Mutating a Minibinder Against 6-Carboxy-5,6,7,8-tetrahydropterin Synthase

The target was 6-carboxy-5,6,7,8-tetrahydropterin synthase, an enzyme from Actinomycetes. Its site comprised a strand near the C-terminus, a neighbouring helix and nearby loops.

Target sequence: MRFSARALPCCHRSWAHDGRCVYLHGYERSFELEFACAELDPATGFVIDFSALKGVRARLAEQFDHTTLVAEDDPELPLFRTLAERGIVDLRVMRHTGMEGAAVWVLAEASRLVEEATGGRVWVSRVEARESRKNAVVLTASPGGR

Starting 66-residue binder: ESYQERLVKSLFPGLRPSYDYPDPRITLAFFDEDGYLFAWYDNDGNLWYYDEYGWLVELERRRRRR

The binder's fifth strand paired with the target's strand between Ala136 and Ser142, while the binder's first helix lay against target His96, Glu100 and Val104. All structures and binding changes here were computed, not measured. Each mutant was made from the incumbent, the best design so far, and replaced it only if predicted to bind better.

The first mutation was W55M, in the pairing strand, where the binder's tryptophan rested on target Trp123, Ala141, Ser142 and Pro143. The model expected binding to rise, and the mutant became the incumbent. Met55 kept those partners, and binder Tyr53 gained contact with target Glu115. A flexible chain may have fitted this patch more easily than a rigid ring.

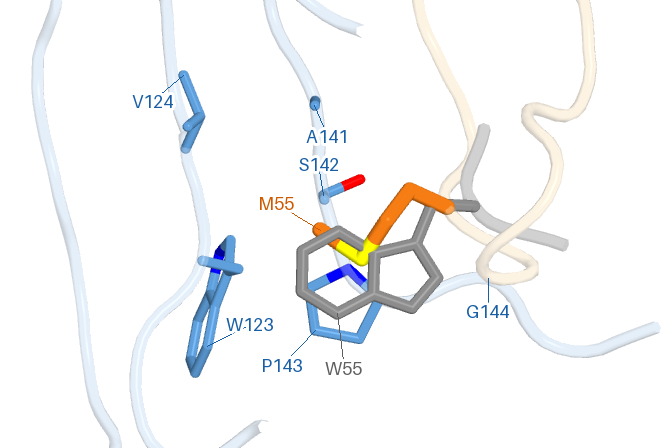
W55M (old side chain gray, new orange) beside target Trp123, Ala141, Ser142 and Pro143 (blue). In every panel, a dashed line is a polar contact in that particular model; only those that persist from model to model count as bonds in the text.

L59M and R64S came next. Binder Leu59 touched target Glu100, Val137 and Leu139, while Arg64, in the tail, bonded to the backbone of target Lys134 near Arg130. Predicted affinity turned out higher, and both mutations were carried forward. The new residues kept the packing and backbone bond, although binder Ser10 lost a hydrogen bond to target Arg95. Methionine's adaptability or relief of repulsion from Arg130 could have been responsible.

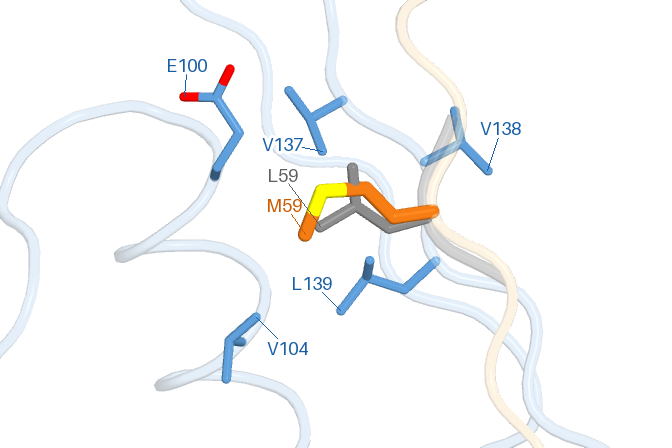
L59M with target Glu100, Val137 and Leu139.

W48N replaced a tryptophan in the binder's fourth strand that had no stable target contact. In the model, it left the binder no better or worse at binding. Asn48 was likewise out of contact, and Ser10 regained its bond without evident benefit.

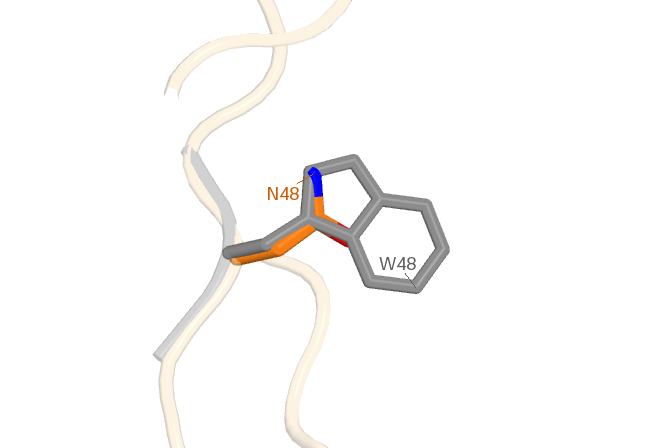
W48N, with no target residue near enough to draw.

W48N was then paired with R65S, at a tail position that also lacked a lasting partner. The mutant was predicted to be about as potent as the incumbent. Neither new side chain engaged the target, which probably explained the tie.

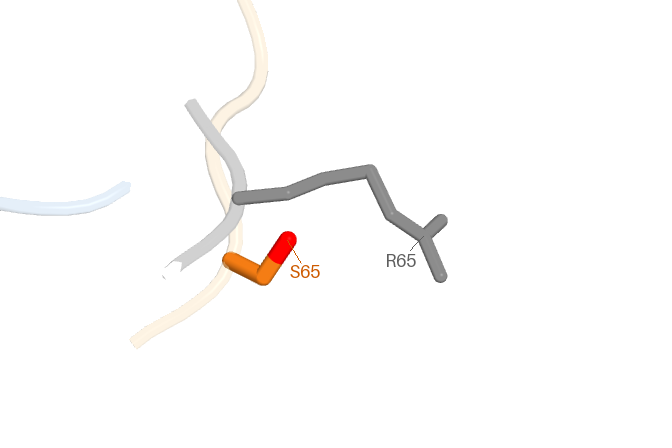
R65S, with no target residue in range.

Another mutant combined Y36E, R61H and R62A. Loop residue Tyr36 had no regular partner. On the pairing strand, Arg61 formed a salt bridge with target Glu100 and touched Val137, while Arg62 lay on target Val138 near the like-charged Arg126. The model expected binding to hold. Glu36 grazed target Arg146, His61 hydrogen-bonded to Glu100, and Ala62 kept only the backbone bond to Ala136. Reduced repulsion may have offset lost contacts.

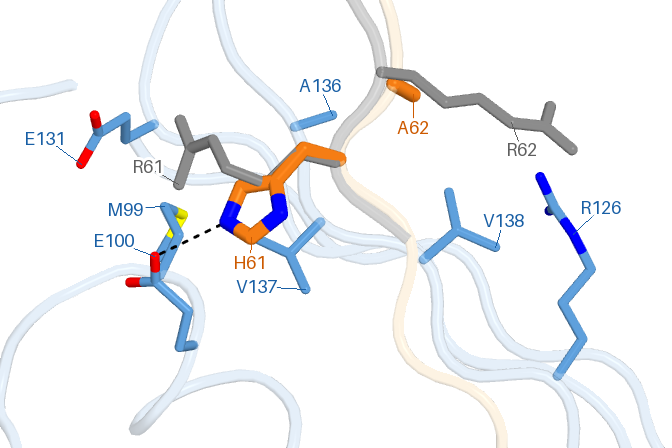
R61H and R62A with target Glu100, Arg126, Ala136 and Val138.

D44R and R65S altered two binder loop residues without persistent target contacts. Computed affinity was essentially unchanged. Neither replacement found a partner, so even a charge reversal apparently mattered little there.

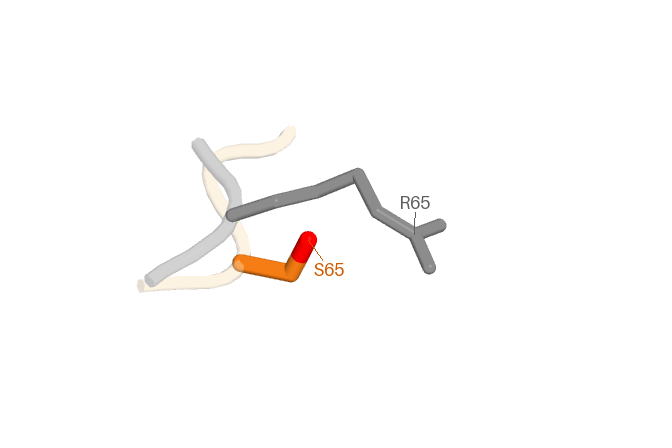
R65S, too far from the target for any of its residues to appear.

E60Y changed a strand residue whose backbone bonded to target Val138. The modelled binder appeared no better or worse at binding. Tyr60 kept the bond and leaned on Val138, and binder Arg62 gained a salt bridge to target Glu128, but binder Tyr50 left target Arg146. These changes may have cancelled.

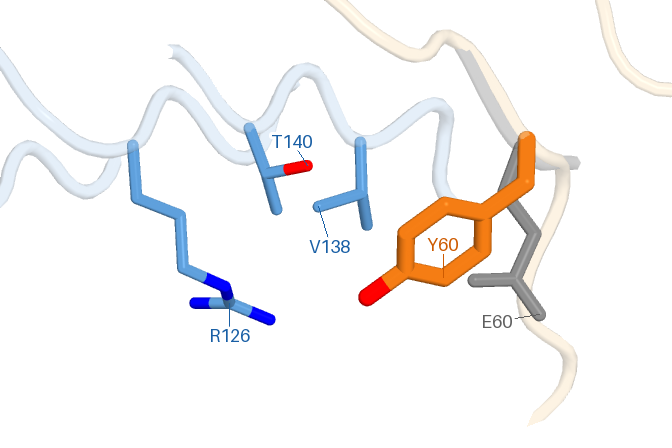
E60Y with target Arg126, Val138 and Thr140.

Y50F and E60R followed, altering the fourth-strand tyrosine that lay against target Arg146 and the glutamate paired with target Val138. Predicted potency roughly equalled the incumbent's. Phe50 lost its contact, Arg60 kept the backbone bond, and Arg62 again reached target Glu128. The tyrosine's contact seemed dispensable in this combination.

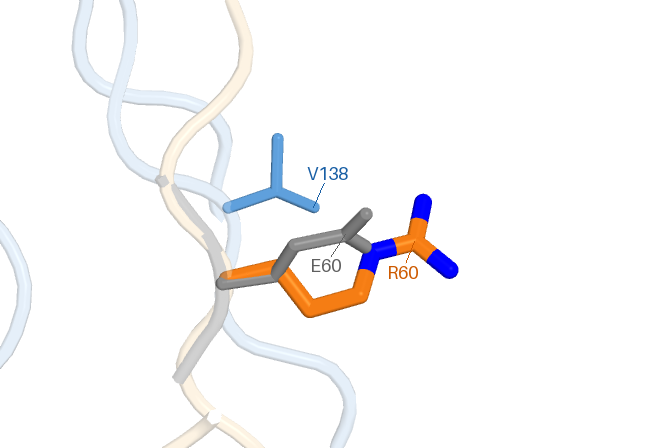
E60R beside target Val138.

E60R was also tried alone, reversing the charge opposite target Val138. The model expected binding to stay level. The backbone bond persisted, and binder Glu58 added a hydrogen bond to target Thr140. Position 60 seemed to contribute chiefly through its main chain.

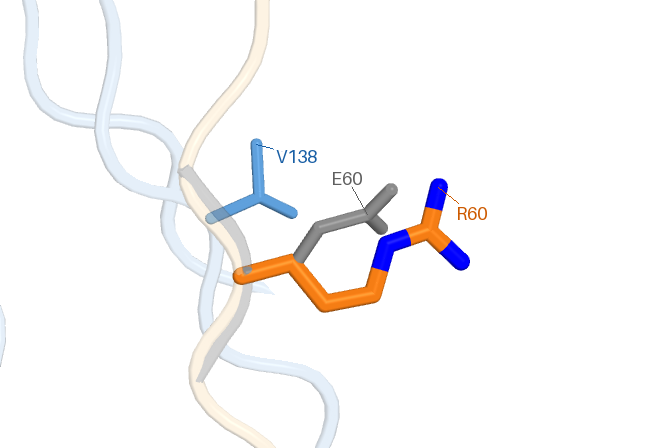
The single mutation E60R with target Val138.

D32N and R61Q neutralized a loop aspartate that brushed target Arg146 and the arginine bridging to target Glu100. Predicted affinity turned out much the same. Asn32 lost contact, while Gln61 hydrogen-bonded to Glu100, suggesting that a neutral donor could stand in for the charge.

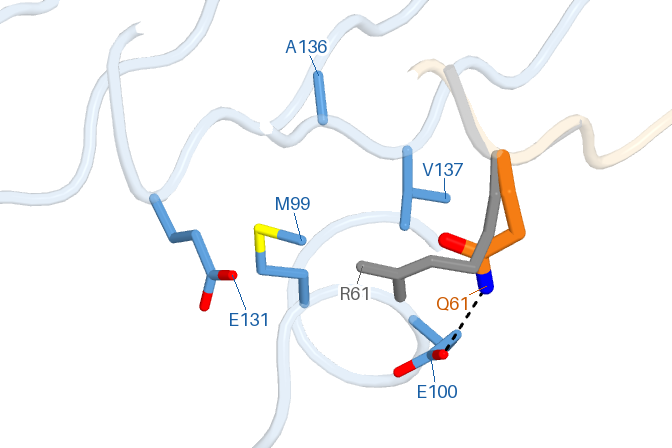
R61Q with target Glu100, Ala136 and Val137.

R16T, Y36R and E58V were introduced together. Binder Arg16, in the first strand, and Tyr36 had no consistent partners, while Glu58 paired through its backbone with target Thr140. In the model, the mutant bound better, and it became the incumbent. Thr16 stayed clear, Arg36 only skimmed target Arg146, and Val58 kept the backbone bond. The contacts did not explain the gain. Threonine and valine favor strands and may have steadied the binder, but no mutation was tested alone.

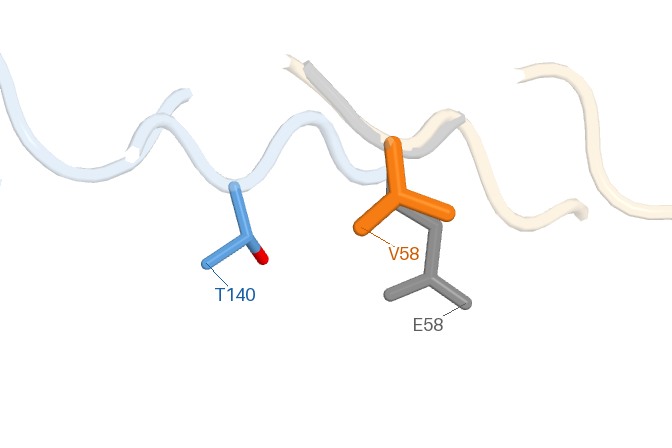
E58V opposite target Thr140.

L11W and G54Y enlarged two interface residues. Leu11, in the binder's helix, nestled against target His96, Glu100 and Val104, and Gly54, on the pairing strand, bonded to the backbone of target Gly145 and Arg146. The mutant was predicted to be far less potent than the incumbent. Trp11 additionally reached target Arg95 and Gly101, but Tyr54 traded its Arg146 bond for packing, binder Leu7 left Glu100, and binder Tyr49 left Val104. Either ring could have crowded the interface.

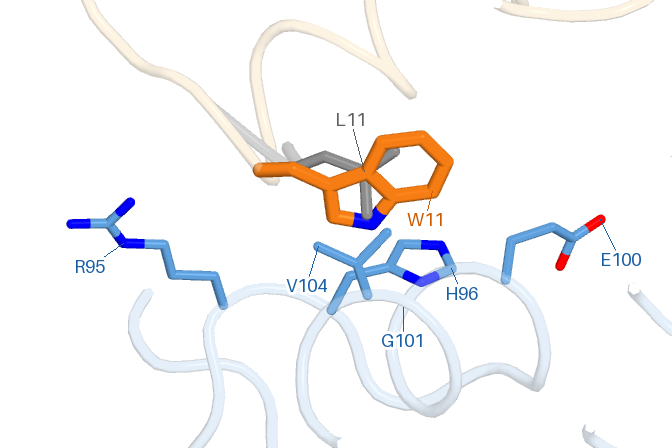
L11W with target Arg95, His96, Glu100, Gly101 and Val104.

L7T shortened a binder helix residue lying on target His96 and Glu100. The model expected binding to hold. Thr7 made only a glancing contact with His96, so the leucine's packing apparently contributed little.

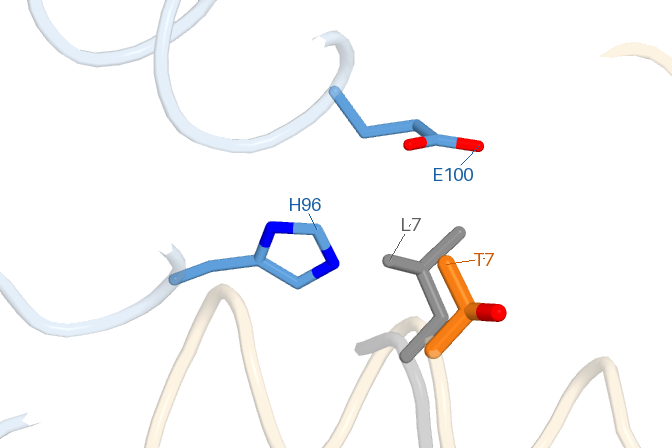
L7T with target His96 and Glu100.

Y53F and R62L changed a loop tyrosine touching target Ser111 and Glu115, and the arginine between target Val138 and Arg126. Modelled affinity was about unchanged. Phe53 exchanged Glu115 for Arg112, Leu62 lay against target Glu128, Ala136 and Val138, and binder Asp32 formed a salt bridge with target Arg146. As with alanine at 62, removing the like charge brought no evident net gain.

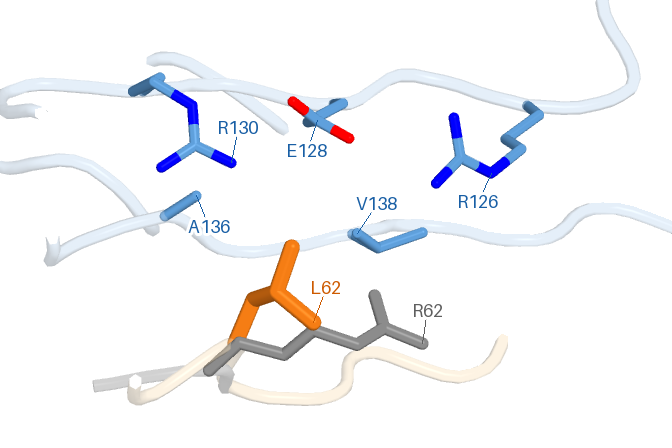
R62L with target Arg126, Glu128, Ala136 and Val138.

E60Q and R61N placed amides at the binder positions bonded to target Val138 and Glu100. In the model, the binder appeared neither stronger nor weaker. Gln60 preserved the backbone bond, Asn61 scarcely reached Glu100, and Asp32 again bridged to target Arg146. Even a hydrogen bond from position 61 thus seemed optional.

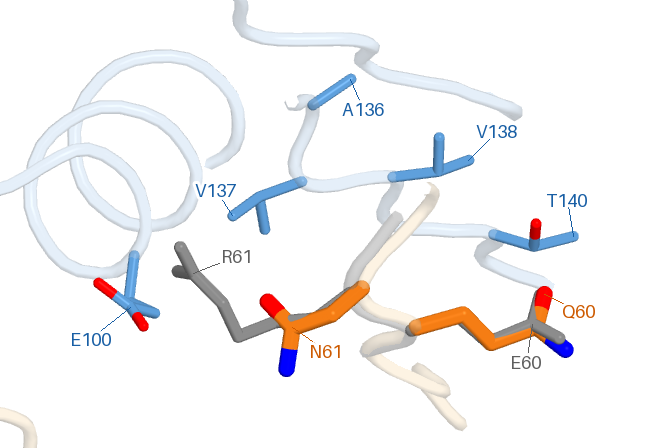
E60Q and R61N with target Glu100, Val137 and Val138.

R61H and R63M replaced the partner of target Glu100 and a tail arginine that lightly touched target Lys134 and Asn135. Predicted potency matched the incumbent's. His61 hydrogen-bonded to Glu100 and Met63 remained peripheral, while binder Gly54 lost its bond to target Gly145. Neither charge seemed essential.

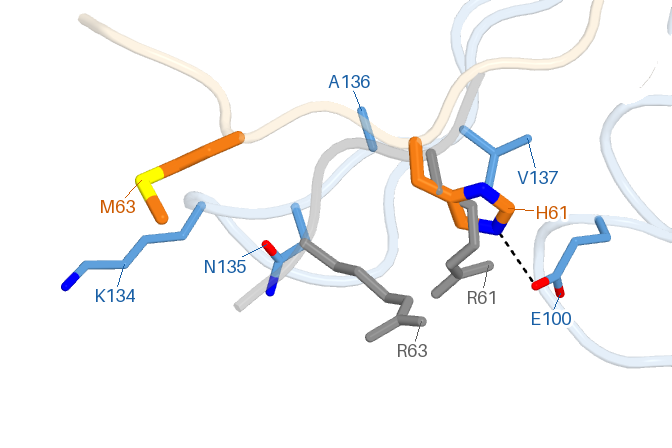
R61H and R63M with target Glu100, Lys134 and Asn135.

L11Y, L56Y and V57S formed another mutant. Binder Leu11 sat on target His96, Glu100 and Val104, Leu56 paired with target Ser142, and Val57 fitted against target Leu107, Leu139 and Ala141. The model expected binding to fall sharply, and the mutant was discarded. No reliable bound arrangement emerged, so new contacts could not be assigned. Added bulk at 11 and a small polar group facing a hydrophobic patch at 57 were plausible causes.

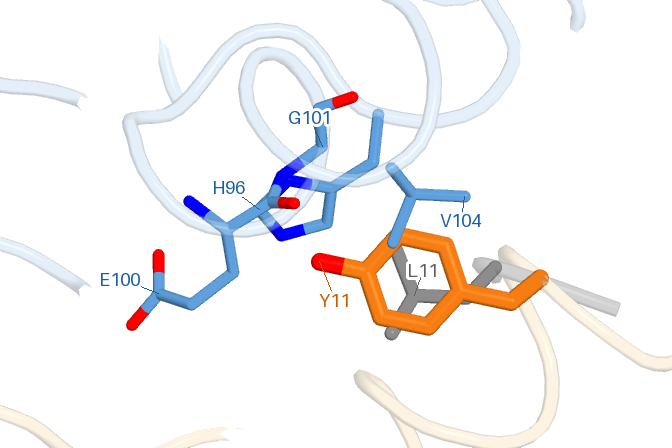
L11Y with target His96, Glu100, Gly101 and Val104.

L7S, K9D and V57Y altered the binder leucine on target His96 and Glu100, the helix lysine bonded through a backbone contact to target Arg95, and the valine on target Leu107, Leu139 and Ala141. Predicted affinity turned out far lower, and the incumbent stood. Ser7 grazed His96, Asp9 lost contact, and Tyr57 kept the valine's partners while adding Thr140. Binder Leu11 left target Val104, and Gly54 lost its Gly145 bond. Since shortening position 7 had been tolerated, the tyrosine's bulk or the charge reversal was the likelier cause.

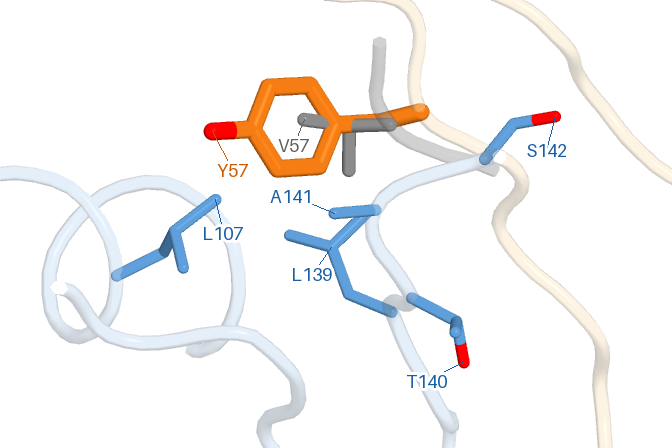
V57Y with target Leu107, Leu139, Thr140 and Ala141.

The best design overall therefore carried R16T, Y36R, W55M, E58V, L59M and R64S. It was predicted to bind far better than the starting design, through a confidently modelled interface.

Final sequence: ESYQERLVKSLFPGLTPSYDYPDPRITLAFFDEDGRLFAWYDNDGNLWYYDEYGMLVVMERRRSRR

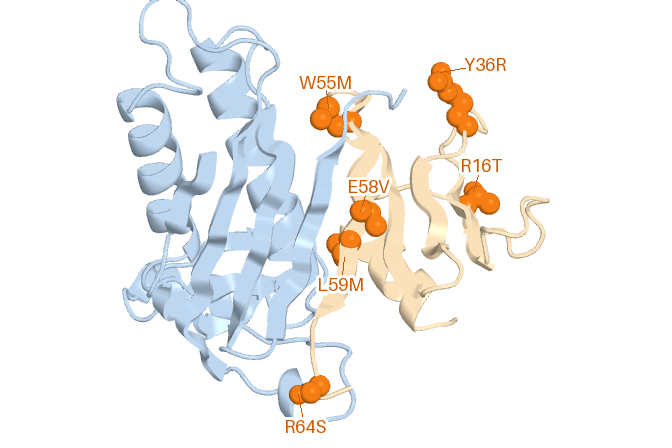
The final complex, with the target pale blue, the binder pale orange and the changed side chains as orange spheres.

The predictions favored a binder strand pairing with the target's backbone through positions 54, 56, 58, 60 and 62, with medium-sized hydrophobic side chains between them. These were Met55 on target Trp123 and Pro143, Val57 on target Leu107, Leu139 and Ala141, and Met59 on target Val137 and Leu139. Only Met55 was shown to help by itself. The binder's helix supplied Leu11 against target His96, Glu100 and Val104. Binder positions 60 to 62 accepted varied side chains, and the salt bridge to target Glu100 appeared optional.

The changes to avoid were aromatic rings at binder positions 11, 54 and 57 and serine at 57, although each was tested only alongside other mutations. Overall, the predictions favored intact strand pairing and a close hydrophobic fit over added bulk or extra salt bridges.